# Designing a minibinder against a bacterial ATP-cone protein

The target is a bacterial ATP-cone domain-containing protein.

Target sequence: MNNVIKRDGTYEAFDPEKIKRVAKASGLEENEAQKVAENVSSWVKLKGKPVNTVDIRNEVVRELQSVNEYAANLYLWYETTKYKNQQ

The starting binder has 75 residues, forming two helices and a tail loop.

Starting sequence: NNEDLEKKQEELQSLVRQAQKLQRKLRKLLKNGSSKDAIRKVIKELQKVEKKQKKVAKPLFKAAEEADGDDDAVN

Modelled complex:
Amino acid sequence: MNNVIKRDGTYEAFDPEKIKRVAKASGLEENEAQKVAENVSSWVKLKGKPVNTVDIRNEVVRELQSVNEYAANLYLWYETTKYKNQQ
Amino acid sequence: NNEDLEKKQEELQSLVRQAQKLQRKLRKLLKNGSSKDAIRKVIKELQKVEKKQKKVAKPLFKAAEEADGDDDAVN
């Protein structure tokens, strides 16, 4: 049920719609973004224990790369830029 | 408004597909042993597309984060 460990150590339910929104923001079409969300969801379920947000992010990158390397690069650029600006 | 975000989404999808086409063209040029000038021209075009992608994508990522109610685009 609460399959995600946030950076502050709290637990949260995994939400595939967050993954789908990110994949669409990375430039994927609706059906492509849905497939990425499904694959990440399956990956989380197969772990059999809660996963941290870093591991989910890495799996999102892998799934984006399998569809379109440039979408994956764009997501990585945004994530990198966001954390550099969080002083 | 939502119409502006949908137009940006469509533009981004087109730019992402354009980058893929340019990458395939680059791979063919390299395989065929094409001139350095031809290869450099495609690389420069890819760089231009990447710049456009970043400008278009930033508001889309921000909108996705707002829909999620936090700053993390994934959990």
């Amino acid at each position: 049920m609460n399959n995600v460990i946030k950076r502050d150590g709290t637990y949260e339910a995994f939400d595939p719609e967050k993954i789908k929104r990110v994949a669409k923001a990375s430039g994927l079409e609706e059906n492509e973004a849905q497939k990425v969300a499904e694959n990440v969801s399956s990956w989380v379920k197969l772990k059999g224990k809660p996963v941290n947000t870093v591991d989910i992010r890495n799996e999102v990158v892998r799934e984006l790369q399998s569809v379109n390397e440039y979408a994956a690069n764009l997501y990585l650029w945004y994530e990198t830029t966001k954390y550099k600006n969080q002083q | 408004n939502n119409e502006d975000l949908e137009k940006k989404q469509e533009e981004l999808q087109s730019l992402v597909r354009q980058a893929q086409k340019l990458q395939r063209k680059l791979r063919k040029l390299l395989k065929n042993g094409s001139s350095k000038d031809a290869i450099r021209k495609v690389i420069k075009e890819l760089q231009k597309v990447e710049k456009k992608q970043k400008k278009v994508a930033k508001p889309l990522f921000k909108a996705a984060e707002e829909a999620d109610g936090d700053d993390d685009a994934v959990n």

The site is mostly helical. Target residues K18 to E29 form one side, and N68, Y70, L74, Y75, W77 and Y78 the other. All structures and changes in binding here are predictions, not measurements.

Substitutions are always in the binder, and each variant is made from and compared with the running best, initially the starting design.

## 1. L12K + R17H + D68Q

L12 packs against target S26, G27 and L74, while R17 and D68 form salt bridges with target E29 and R21. The variant is expected to be a much weaker binder. Both bridges disappear, and K12 hydrogen-bonds to the target's S26 backbone. A charge beside nonpolar target L74 may be costly, though no substitution is isolated.

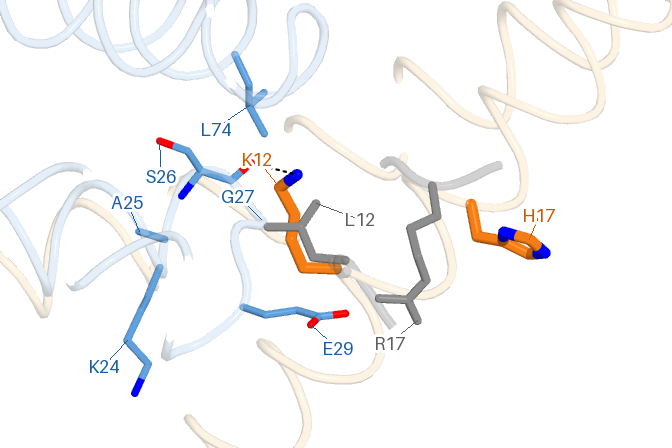
L12→K and R17→H near target S26, G27, E29 and L74, with old side chains gray, new ones orange and target residues blue. Dashes in these pictures mark polar contacts in a single prediction; only those that persist from model to model count as bonds in the text.

## 2. L60→I

L60, in the second helix, rests on target A25. Expected binding is essentially unchanged. Isoleucine keeps that contact, suggesting that either similarly sized hydrocarbon serves.

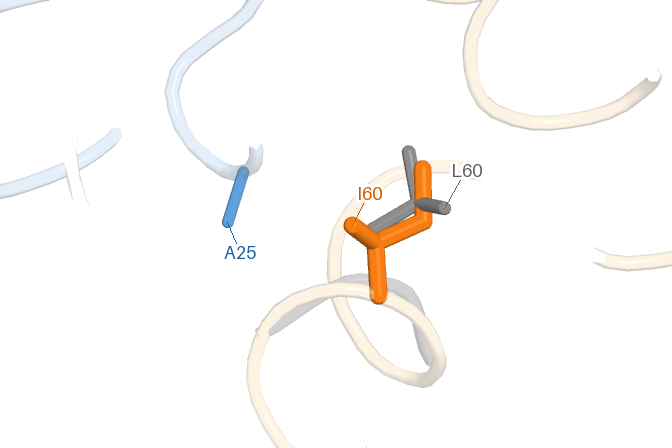
L60→I beside target A25.

## 3. Q20→K

Q20, in the first helix, hydrogen-bonds to target N68. The variant is expected to be a stronger binder and becomes the running best. K20 only grazes target E32 and N68. Elsewhere, Q13, V16 and K62 gain contacts while L12 and R17 lose some. Attraction to target E32 may help, but the contacts offer no clear explanation.

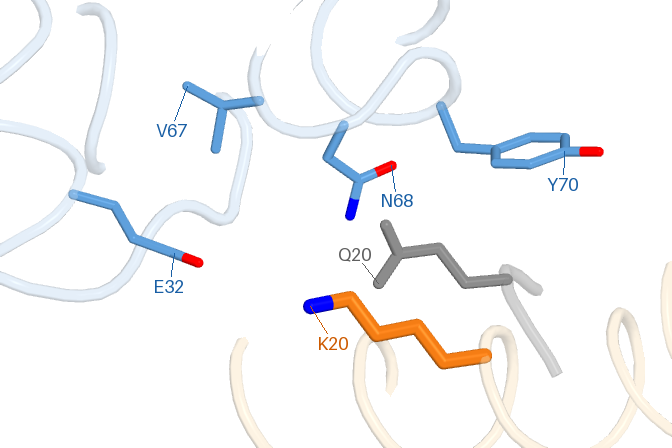
Q20→K near target E32, N68 and Y70.

## 4. F61→R + D68→Q + D72→W

F61 lies among target A25, S26, L74, Y75 and Y78. D68 pairs with target R21, and D72 has no lasting contact. Neither stronger nor weaker binding is expected, so the running best stays. R61 retains the tyrosine contacts, Q68 hydrogen-bonds to target D15, and W72 reaches target I19, I56, R57 and V60. New tail packing may offset the lost phenylalanine and salt bridge.

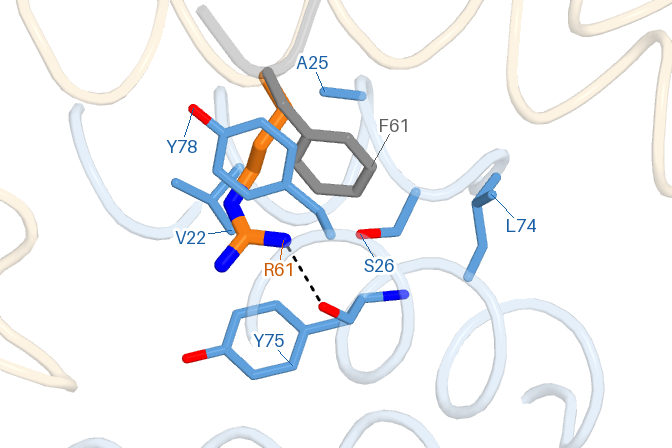
F61→R among target V22, A25, L74, Y75 and Y78.

## 5. L60→F + A64→K + D68→E

L60 touches target A25, while A64 and D68 meet target R21. A far weaker binder is expected. No reliable binding pose emerges, so new contacts cannot be read. Larger side chains may crowd the target helix, and K64 may repel target R21.

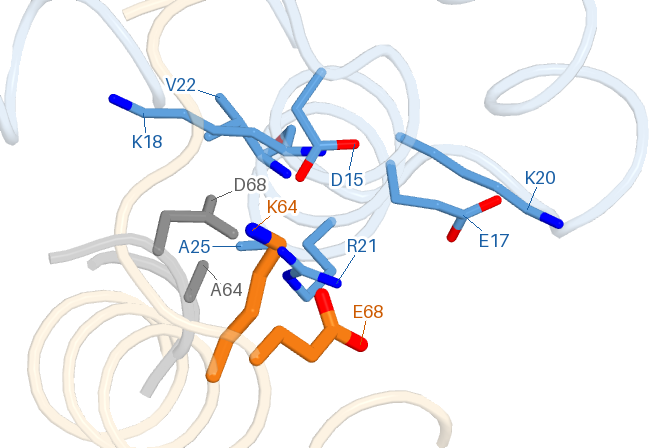
D68→E and A64→K near target K18 and R21, with the variant overlaid on the earlier pose.

## 6. V16→E + L60→A + A64→G

V16, L60 and A64 sit against target G27, A25 and R21, respectively. This variant is expected to bind much more weakly. Its placement is uncertain. Plausibly, glutamate puts charge against the target backbone, alanine removes packing, and glycine loosens the binder's helix.

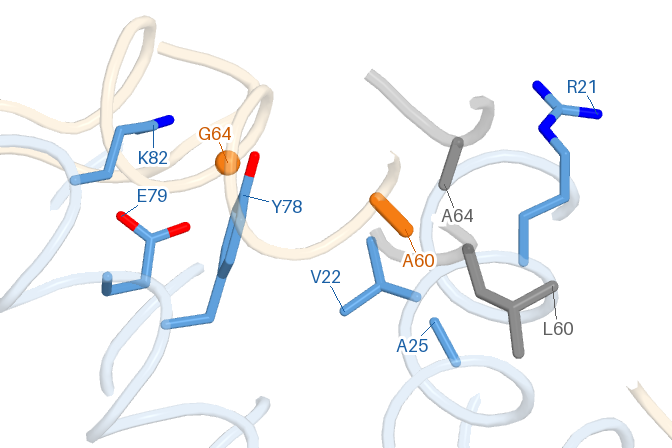
L60→A and A64→G near target R21 and A25, with the variant superimposed on the earlier pose.

## 7. Q9→D

Q9 packs against target K24 and hydrogen-bonds to its backbone. This single substitution is expected to give a much weaker binder. D9 hardly reaches target K24. Aspartate is shorter and cannot donate a hydrogen bond, so the backbone link probably matters more than an opposite charge near the lysine.

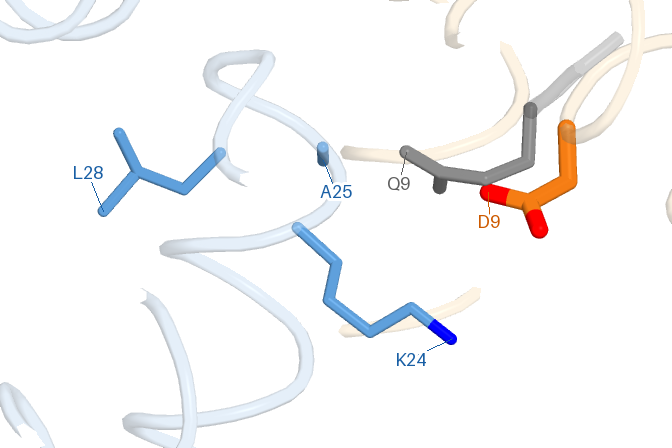
Q9→D beside target K24, A25 and L28.

## 8. K20→R + L60→F + D68→S

K20 skims target E32 and N68, L60 contacts target A25, and D68 pairs with target R21. Expected binding falls sharply. R20 gains a salt bridge to target E32, but the binder shifts, S68 has no steady partner, and Q9 leaves target K24. F60 still touches target A25, and its bulk may displace the binder, consistent with variant 5.

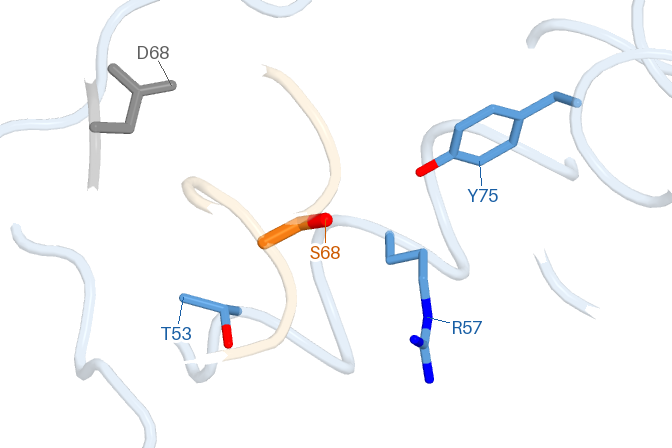
D68→S with target T53, R57 and Y75, the old binder overlaid on the new pose.

## 9. R17→V

In the running best, R17 has no persistent target contact. The variant is expected to bind about as well and is not kept. V17 also lacks a partner, suggesting that this position contributes little here.

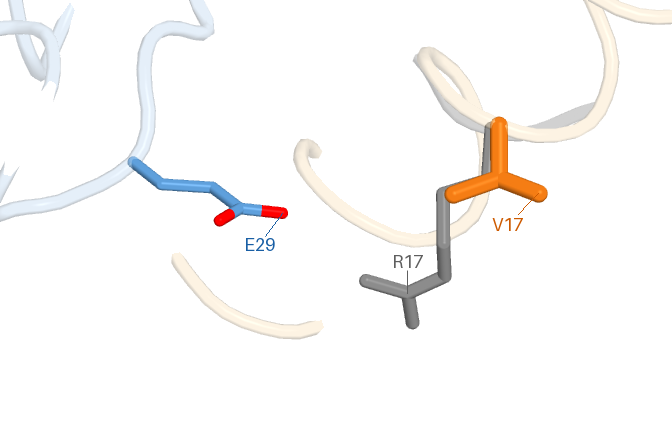
R17→V near target E29.

## 10. L12→N + K62→F

L12 now packs against target A25 and G27, and K62 against target Y78. A weaker binder is expected. N12 hydrogen-bonds to the target's A25 backbone, while F62 scarcely meets target Y78. The new bond probably fails to repay the packing lost at these positions.

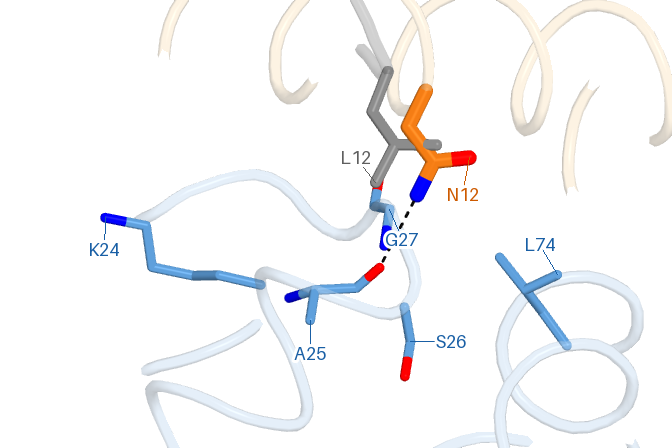
L12→N near target A25, S26 and G27.

## 11. L12→V + F61→W + N75→V

L12 covers target A25 and G27, F61 sits in its tyrosine-lined pocket, and the tail's N75 hydrogen-bonds to target E79. The variant is expected to be a considerably weaker binder. V12 loses target A25, W61 trades target S26 and L74 for V22, and V75 moves to target T53 and I56. Hydrophobicity alone seems insufficient without a matching shape.

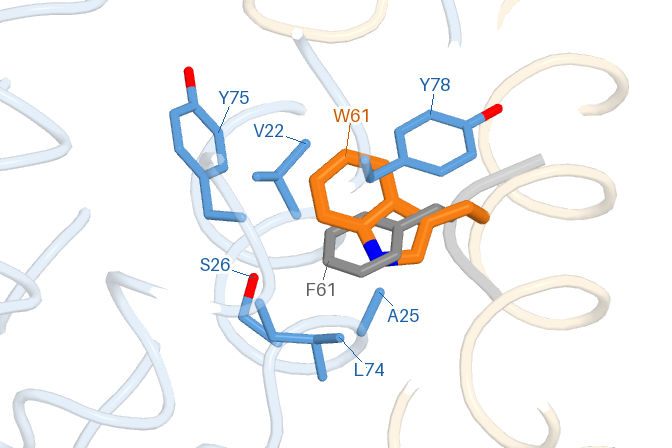
W replacing F61 among target V22, A25, L74, Y75 and Y78.

## 12. Q23→D + A57→R

Q23 lies against target Y70, and A57 against target L74. Much weaker binding is expected. The complex has no dependable pose. Arginine may not fit where alanine approaches the target closely, although shortening and charging position 23 could also contribute.

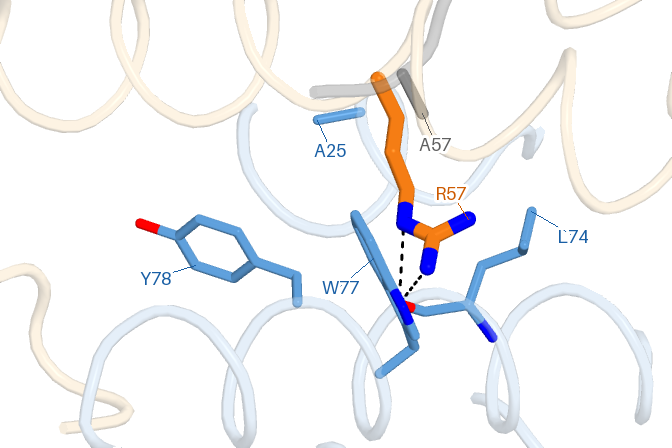
A57→R near target L74, W77 and Y78.

## 13. K54→R + A73→L

K54 packs against target L74 and W77, while A73 in the tail just brushes target K18. Expected to be a stronger binder, this variant becomes the running best. R54 keeps the same partners. L73 nestles among target K18, V22, R57, V60 and Y75, and neighbouring D72 and V74 gain hydrogen bonds. Leucine plausibly anchors the tail in this largely nonpolar pocket, though it is not tested alone.

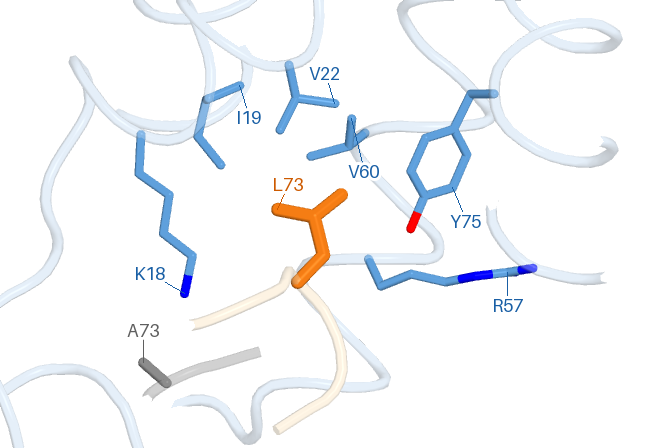
A73→L among target V22, R57, V60 and Y75, with the old binder laid over the new pose.

## 14. Q13→D + V16→I

Q13 hydrogen-bonds to the target's L28 backbone and touches target E29, while V16 rests on target G27. The pair is expected to make a weaker binder. D13 loses the hydrogen bond, and I16 only skirts target S26, G27, N68, Y70 and A71. Both may be too short to engage these surfaces well.

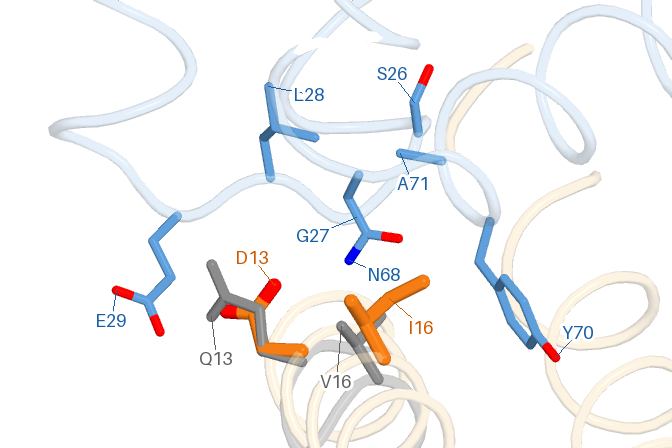
Q13→D and V16→I near target G27, L28, E29 and N68.

## 15. Q13→E + V16→F + D68→S

Q13 contacts target L28 and E29, and V16 target G27. D68 bridges to target R21 but sits near the like-charged target D15. A stronger binder is expected, and it becomes the running best. F16 spreads across target S26, G27, N68, Y70, A71 and L74. E13 forms a salt bridge with target K24 despite nearby target E29, S68 hydrogen-bonds to target R21, and R17 pairs with target E29. The ring probably fills space that valine leaves open, but credit is shared. Serine's presence here also suggests it is not the main problem in variant 8.

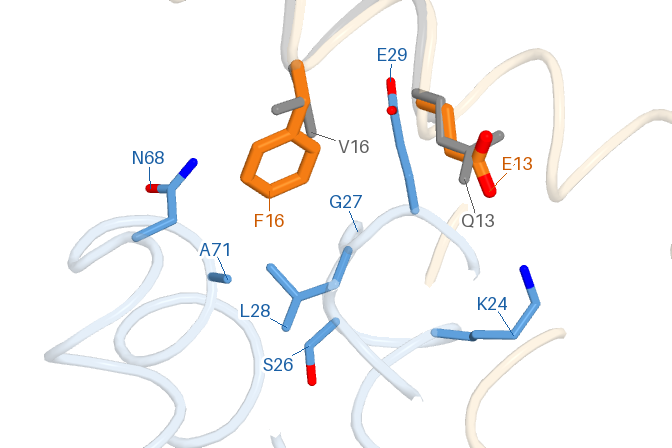
V16→F and Q13→E near target K24, G27, E29, N68 and A71.

## 16. E13→A + F16→Y + F61→L

E13 pairs with target K24, F16 spans target S26 to L74 across the site, and F61 packs against target A25, S26, L74, Y75 and Y78. The variant is expected to be a far weaker binder. A13 loses the salt bridge, and L61 keeps only target A25 and Y78. Y16 hydrogen-bonds to target E32 and leaves target Y70, A71 and L74. Its hydroxyl may draw the ring out of the pocket, compounding the other losses.

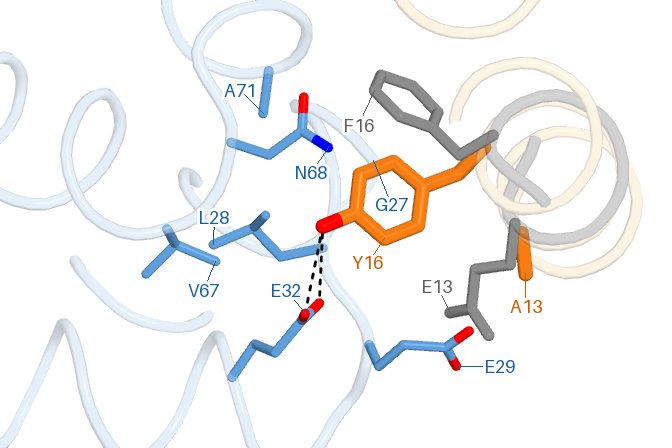
F16→Y and E13→A near target G27, E29, E32 and N68.

## The resulting design

Variant 15 is the overall best, carrying Q13→E + V16→F + Q20→K + K54→R + D68→S + A73→L. It is expected to be a much stronger binder than the start, and its interface is predicted with confidence.

Final sequence: NNEDLEKKQEELESLFRQAKKLQRKLRKLLKNGSSKDAIRKVIKELQKVEKKQRKVAKPLFKAAEEASGDDDLVN

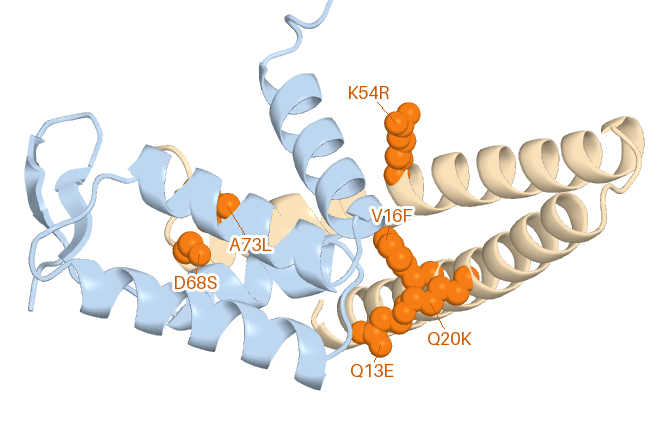
The final complex, with the target pale blue, the binder pale orange and side chains differing from the start as orange spheres.

## What this target wants

The predictions favor well-fitted nonpolar packing: phenylalanine at binder position 16 between target G27 and Y70, and leucine at 73 against target V22, V60 and Y75. They support keeping L12, leucine or isoleucine at 60, and small A57 and A64. Phenylalanine suits 61, although arginine is tolerated alongside W72 and Q68.

Around this core, they favor Q9 bonding to the target's K24 backbone, E13 reaching that lysine's charge, R54 against target W77, and S68 beside target R21. Lysine beats glutamine at 20 for unclear reasons, while 17 appears permissive.

The predictions argue most directly against aspartate at 9. Evidence from combined substitutions also discourages bulk at 57, 60 and 64, polar or smaller residues at 12, aspartate or alanine at 13, and glutamate or tyrosine at 16.